Designing a minibinder against the Paenibacillus DUF2577 domain-containing protein

Target sequence: MIDVIKRVSIAAVDSTNPVTIAYGTVTSTSPFEVLVDQRFTLPEEVLVIPEYASKLNLVNGDKILMLRVQGGQNFVVLDRLVNP

Starting binder sequence: MSFKAIARRAIQAGKEVAKIESINDVDASVLKILQKQFGGKISKKQFNNLRTLVADGSLIIFRFYNNGEISKKELKSKLYRVTMLITILYLSN

Computed backbone of the complex, before any changes:
């Protein structure tokens, strides 16, 4: 977990590109894709899955909490919000 | 602050946030918890941003709990994990 977290870079927030919480729904697991705000499908290339999150076994329909970083260039998966 | 110190304090902050009982207590409790763990150890800007991230994440989790979508056990584990991860990811660069 710590080594995977160290590979995720979160720059110090400046006034123009704040780090924020994002919420979305998994729409595909291969390739991994997430729908945010019922509007934007995030492609795998901007999604970062730390080692802890890889153990969640995310499936289509899972609702997830993410950290939006670098002005939306990367979204780091934090946890599953709903699923048994 | 060293990575070991950040990780240790992030774990402790997560444990304390997991003890919050009500959505109405989130903002005040997160402030108190993060002040205890990081007050005077990080910049004011870093502190305010971290506080907002942890509070926002916690509020979303509580909303799912209050809607009956997750159990109390799941609430506590998610509050712990999300707080710890946000803190480590935000402060560790």
């Amino acid at each position: 977990m710590i080594d995977v977290i160290k590979r995720v870079s979160i720059a110090a927030v400046d006034s123009t590109n704040p780090v924020t919480i994002a919420y979305g729904t998994v729409t595909s697991t291969s390739p991994f894709e997430v729908l945010v705000d019922q509007r934007f499908t995030l492609p795998e290339e901007v999604l970062v899955i730390p080692e802890y999150a890889s153990k969640l076994n995310l499936v289509n329909g899972d609702k997830i909490l993410m950290l939006r970083v670098q002005g939306g260039q990367n979204f780091v998966v934090l946890d599953r919000l709903v699923n048994p | 602050m060293s990575f070991k110190a950040i990780a240790r304090r992030a774990i402790q902050a997560g444990k304390e946030v997991a003890k919050i009982e009500s959505i109405n207590d989130v903002d005040a409790s997160v402030l108190k918890i993060l002040q205890k763990q990081f007050g005077g150890k990080i910049s004011k800007k870093q502190f305010n941003n971290l506080r907002t991230l942890v509070a926002d994440g916690s509020l979303i989790i509580f909303r799912f709990y209050n809607n009956g979508e997750i159990s109390k056990k799941e609430l506590k584990s998610k509050l712990y994990r999300v707080t710890m991860l946000i803190t480590i990811l935000y402060l560790s660069n």

Every structure and outcome here is a computed prediction, with no measured affinity behind it.

1. What does p.Arg81Leu do to the starting binder, our first template? The variant ranks worse. Arg81, in binder helix 4, hydrogen-bonds to target Tyr52 and forms a salt bridge with target Asp79. Leucine can do neither, which may explain why no reliable bound arrangement emerges.

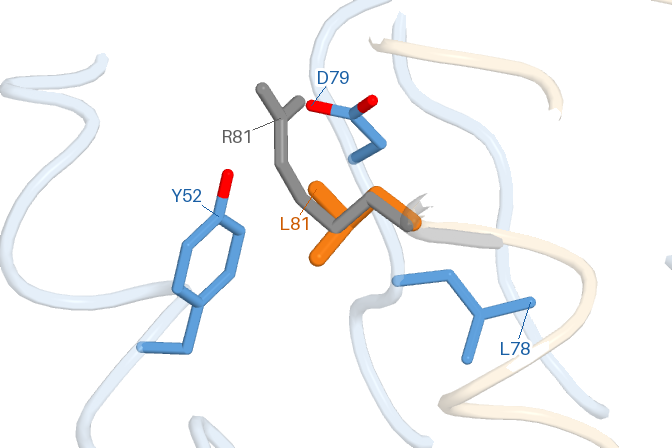
The p.Arg81Leu variant is overlaid on the template's pose, with the old side chain gray, the new one orange and target Tyr52, Leu78 and Asp79 blue. Throughout, dashed lines are the polar contacts of just the one model drawn; a bond that most other predictions lack is treated as absent in the text.

2. How does p.Val82Lys fare, one step along the helix? It comes out behind in the prediction. Binder Val82 rests against target Leu65 and Leu78, whereas the variant cannot be placed with confidence. Burying a charge between these leucines is probably costly.

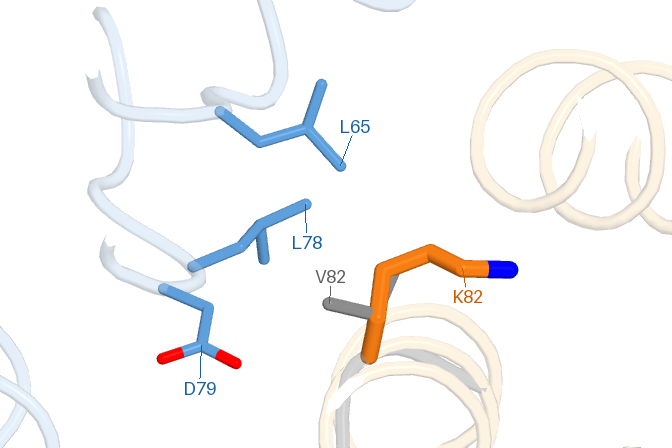
The p.Val82Lys mutation is shown on the template's pose beside target Leu65, Leu78 and Asp79.

3. What about p.Ile60Phe/p.Ile70Leu? The pair is predicted to be harmful. In the template, Ile60 of helix 3 contacts target Leu65, and the loop residue Ile70 only grazes target Leu81. The variant's docking is uncertain. A phenyl ring might crowd the interface, but neither mutation is tested alone.

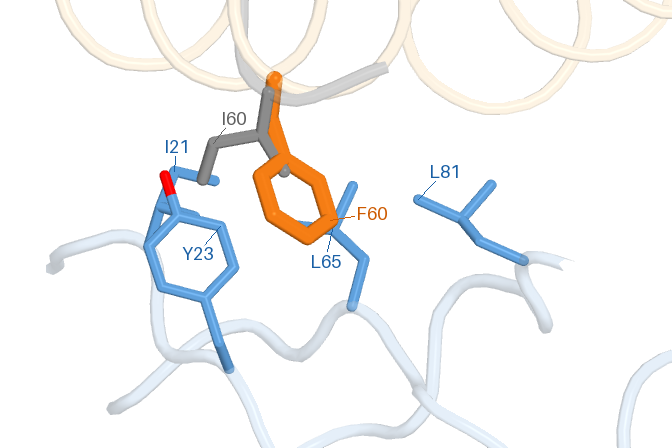
The p.Ile60Phe mutation appears with target Ile21, Tyr23, Leu65 and Leu81.

4. What follows from introducing two aromatics with p.Leu53Phe/p.Lys78Trp? This variant ranks worse and has no dependable pose. Binder Leu53, in helix 3, nestles against target Val19, Thr20, Ile21 and Leu67. Binder Lys78, in helix 4, forms a salt bridge with target Asp79, hydrogen-bonds to the target's Arg80 backbone and touches its Leu81. Crowding, lost charge pairing or both could be responsible.

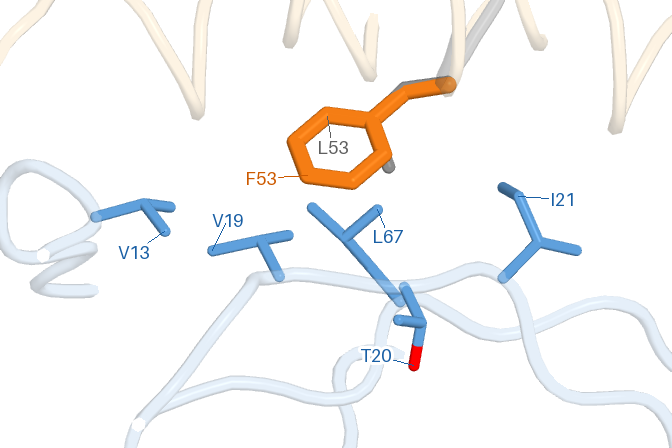
The p.Leu53Phe mutation is laid onto the template's pose among target Val13, Val19, Thr20, Ile21 and Leu67.

5. Where does p.Phe64Leu/p.Lys78Leu land? Behind the template, with its placement unresolved. Phe64, in binder helix 3, normally lies against target Lys63, Leu81 and Val82. Losing binder Lys78's salt bridge is again a plausible cause, though the paired mutations prevent a firm attribution.

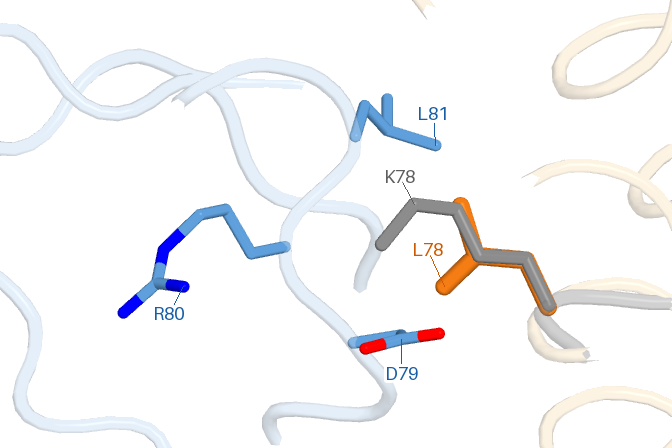
The p.Lys78Leu mutation is overlaid on the template's pose near target Asp79, Arg80 and Leu81.

6. What is the effect of p.Gln12Glu in helix 1? It is predicted to be harmless, ranking about level, and is not kept. Neither side chain makes lasting contact with the target, which probably explains the tolerance. Elsewhere, binder Leu89 loses touch with target Ile5 at no evident cost.

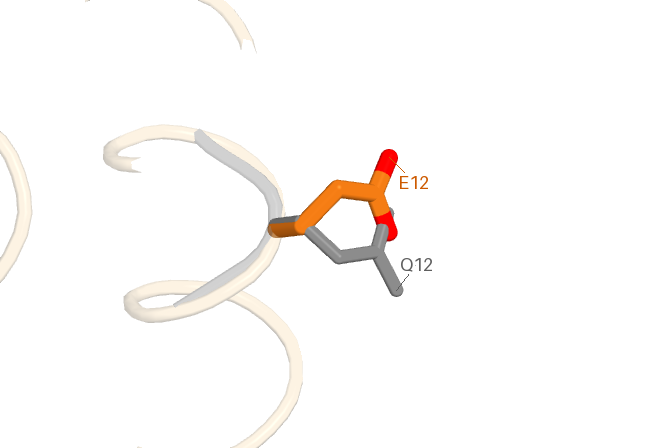
The p.Gln12Glu site is shown with the template laid onto the variant's pose and no target residue close enough to draw.

7. How does the binder respond to p.Leu53Ser? It ranks worse. Small, polar serine replaces the leucine that covers target Val19, Thr20, Ile21 and Leu67, and no convincing complex is predicted. This largely hydrophobic patch appears to need a substantial nonpolar partner.

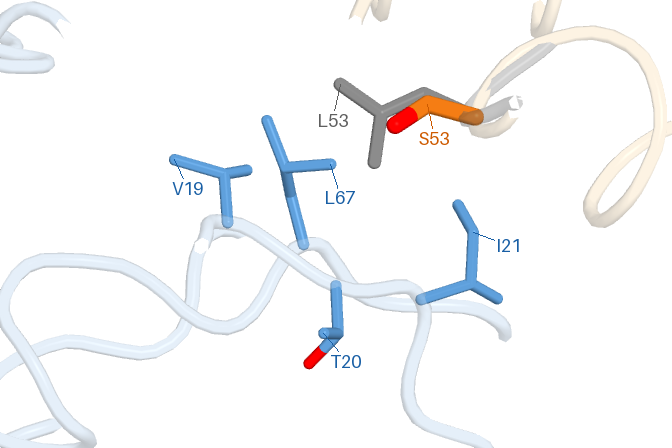
The p.Leu53Ser mutation is placed on the template's pose with target Val19, Thr20, Ile21 and Leu67.

8. What happens with p.Arg81Phe? The prediction puts it behind the template, without a trustworthy pose. A ring could in principle stack on target Tyr52, but like leucine it cannot supply arginine's hydrogen bond or pair with target Asp79. Both replacements suggest that polar interactions matter here.

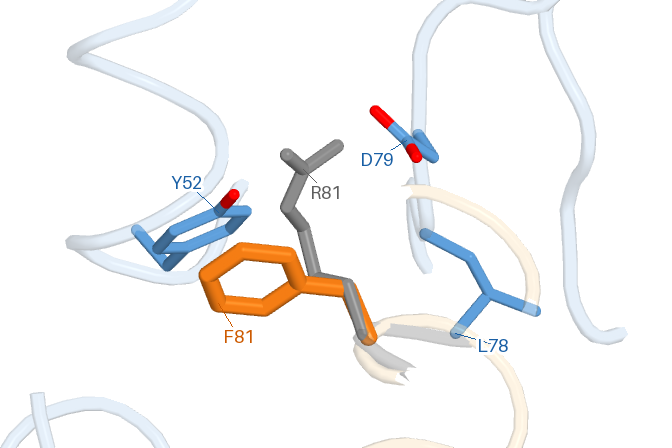
The p.Arg81Phe mutation is superimposed on the template's pose beside target Tyr52, Leu78 and Asp79.

9. What does adding a methyl group through p.Gly57Ala do? The variant ranks better and becomes the template. Gly57, in binder helix 3, only brushes target Ile21 and Leu65, while alanine settles against Ile21. Filling that space and favoring a helix may both help, even though binder Phe3 loses contact with target Ile2, and binder Leu89 with target Val8.

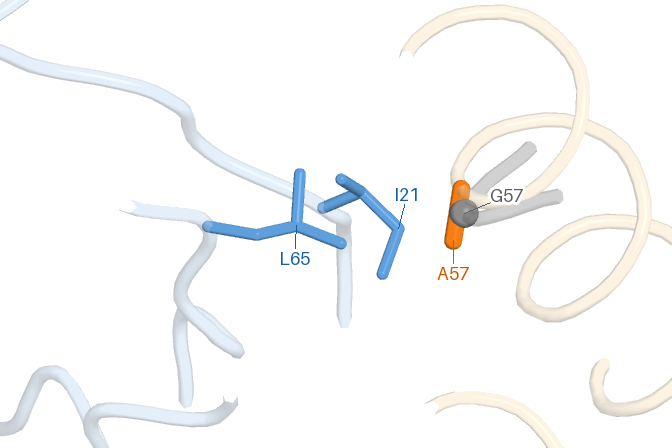
The p.Gly57Ala mutation is drawn with target Ile21 and Leu65.

10. How does p.Phe64Val compare with this template? It comes out ahead in the prediction and is carried forward. Phenylalanine here spans target Tyr23, Lys63, Leu81 and Val82, and valine retains only Val82. However, binder Ile61 now reaches target Leu81, and binder Glu69 reaches target Val82. The smaller side chain may let its neighbors approach the target.

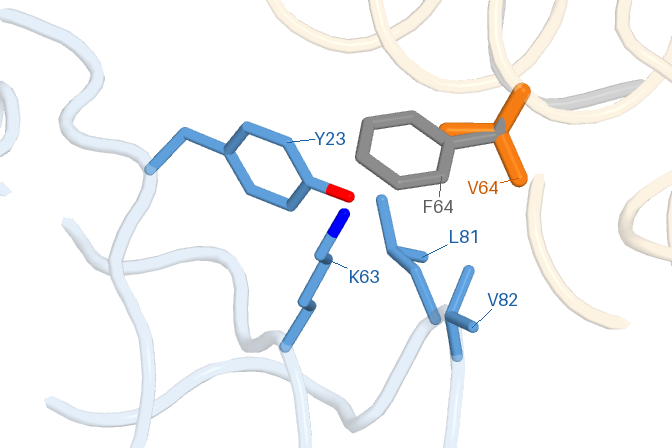
The p.Phe64Val mutation is seen with target Tyr23, Lys63, Leu81 and Val82.

11. What comes of p.Ala7Glu/p.Asn66Asp, in helices 1 and 3? The variant ranks far better and takes over as the template. Neither position steadily touches the target before or after. Elsewhere, binder Ile61 loses contact with target Leu65, and binder Ile86 with target Ile21. The contacts do not explain the gain, and neither mutation can be credited alone.

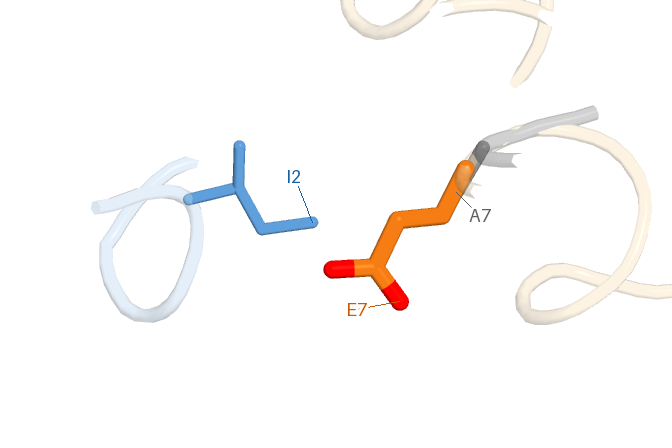
The p.Ala7Glu mutation is shown with target Ile2.

12. How does helix 4 take p.Val82Tyr/p.Leu89Ile? The variant falls far behind in the prediction, with no credible docking. In the template, Val82 meets target Leu65, and Leu89 meets target Ile5 and Leu67. Tyrosine may be too bulky, or isoleucine's branching may fit poorly, but their effects cannot be separated.

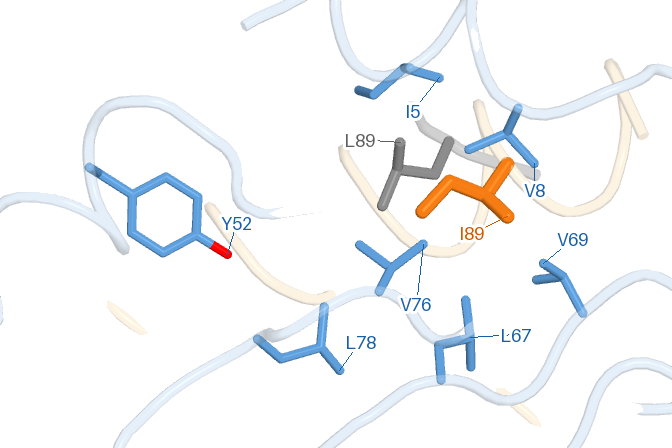
The p.Leu89Ile mutation appears among target residues including Ile5, Val8, Leu67 and Leu78.

13. What about p.Lys45Phe in helix 3? The ranking is essentially unchanged, and the template stays. Either side chain merely skims target Ser15, so the ring seems to have little surface to cover. Binder Ile61 regains contact with target Leu65 without a clear benefit.

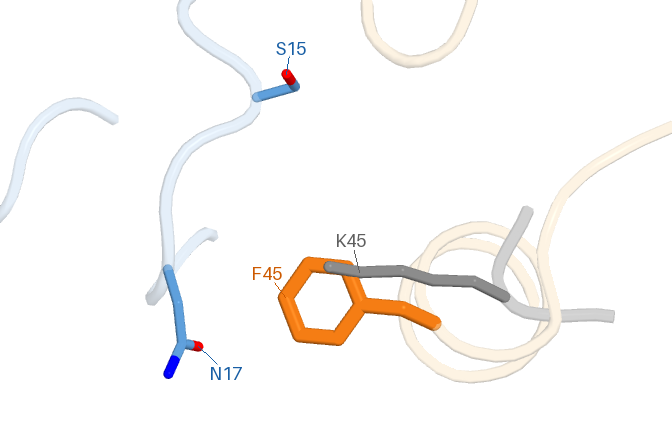
The p.Lys45Phe mutation is drawn near target Ser15 and Asn17.

14. What happens when p.Val64Phe restores the original residue? The reversal is predicted to be harmful. The template's Val64 touches target Tyr23 and Val82, and phenylalanine adds target Lys63 and Leu81. Binder Phe3 and Arg81 also gain packing, against target Lys6 and Asp79 respectively. Yet binder Ile61 and Glu69 lose the contacts they gained with valine, supporting the idea that the ring holds its neighbors away.

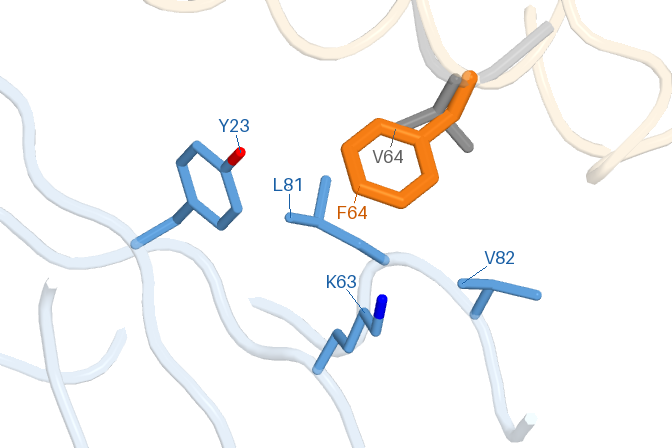
The p.Val64Phe mutation is shown beside target Tyr23, Lys63, Leu81 and Val82.

15. Where does p.Thr52Asn, in helix 3, rank? About even with the template, so it is not adopted. Although it adjoins binder Leu53, neither threonine nor asparagine engages the target consistently, which fits a neutral outcome.

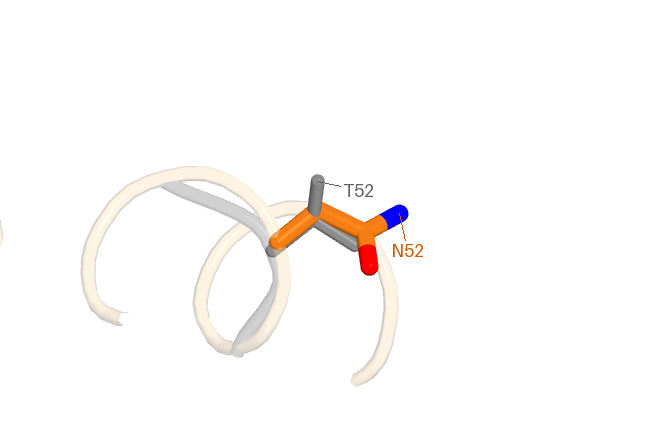
The p.Thr52Asn site is pictured with no target residue near enough to include.

16. How does p.Val64Tyr fare? It ranks worse, and valine stays. Tyrosine contacts target Lys63, Leu81 and Val82 but gives up Tyr23. Binder Ile60 gains contact with target Leu81, and binder Glu74 hydrogen-bonds to target Asn83. Against that, binder Ile61 and Glu69 again lose target Leu81 and Val82, and binder Leu85 loses target Leu78. Both aromatic rings seem to disturb the surrounding fit.

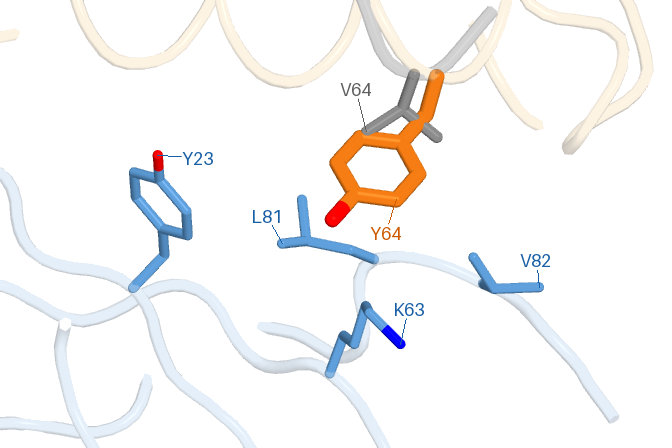
The p.Val64Tyr mutation is displayed with target Tyr23, Lys63, Leu81 and Val82.

The best design is variant 11, which carries p.Ala7Glu/p.Gly57Ala/p.Phe64Val/p.Asn66Asp. It ranks far better than the start and has a confidently predicted interface.

Its sequence is: MSFKAIERRAIQAGKEVAKIESINDVDASVLKILQKQFGGKISKKQFNNLRTLVADASLIIFRVYDNGEISKKELKSKLYRVTMLITILYLSN

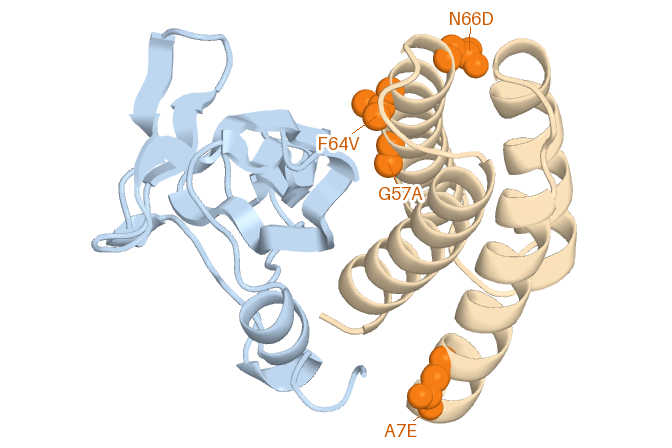
The final complex shows the target in pale blue and the binder in pale orange, with side chains that differ from the start as orange spheres.

Against this target, the predictions favor a mostly aliphatic face on binder helices 3 and 4. In helix 3, Leu53 covers the target patch around Val19, Ile21 and Leu67, and Ala57 adds contact with target Ile21. Binder Ile60, Ile61 and a compact Val64 together meet target Tyr23, Leu65, Leu81 and Val82. In helix 4, Val82, Leu85, Ile86 and Leu89 cover target Leu65, Tyr52, Leu78, Ile5 and Leu67. Beside this face, the predictions favor positive charges at binder Lys78 and Arg81, both paired with target Asp79. The binder's acidic Glu7 and Asp66 are favored as a pair, for reasons the contacts leave open.

The predictions disfavor serine at binder position 53, lysine at 82, hydrophobic replacements for Arg81 and aromatic rings at 64, where a side chain that touches more of the target can still give a poorer overall fit.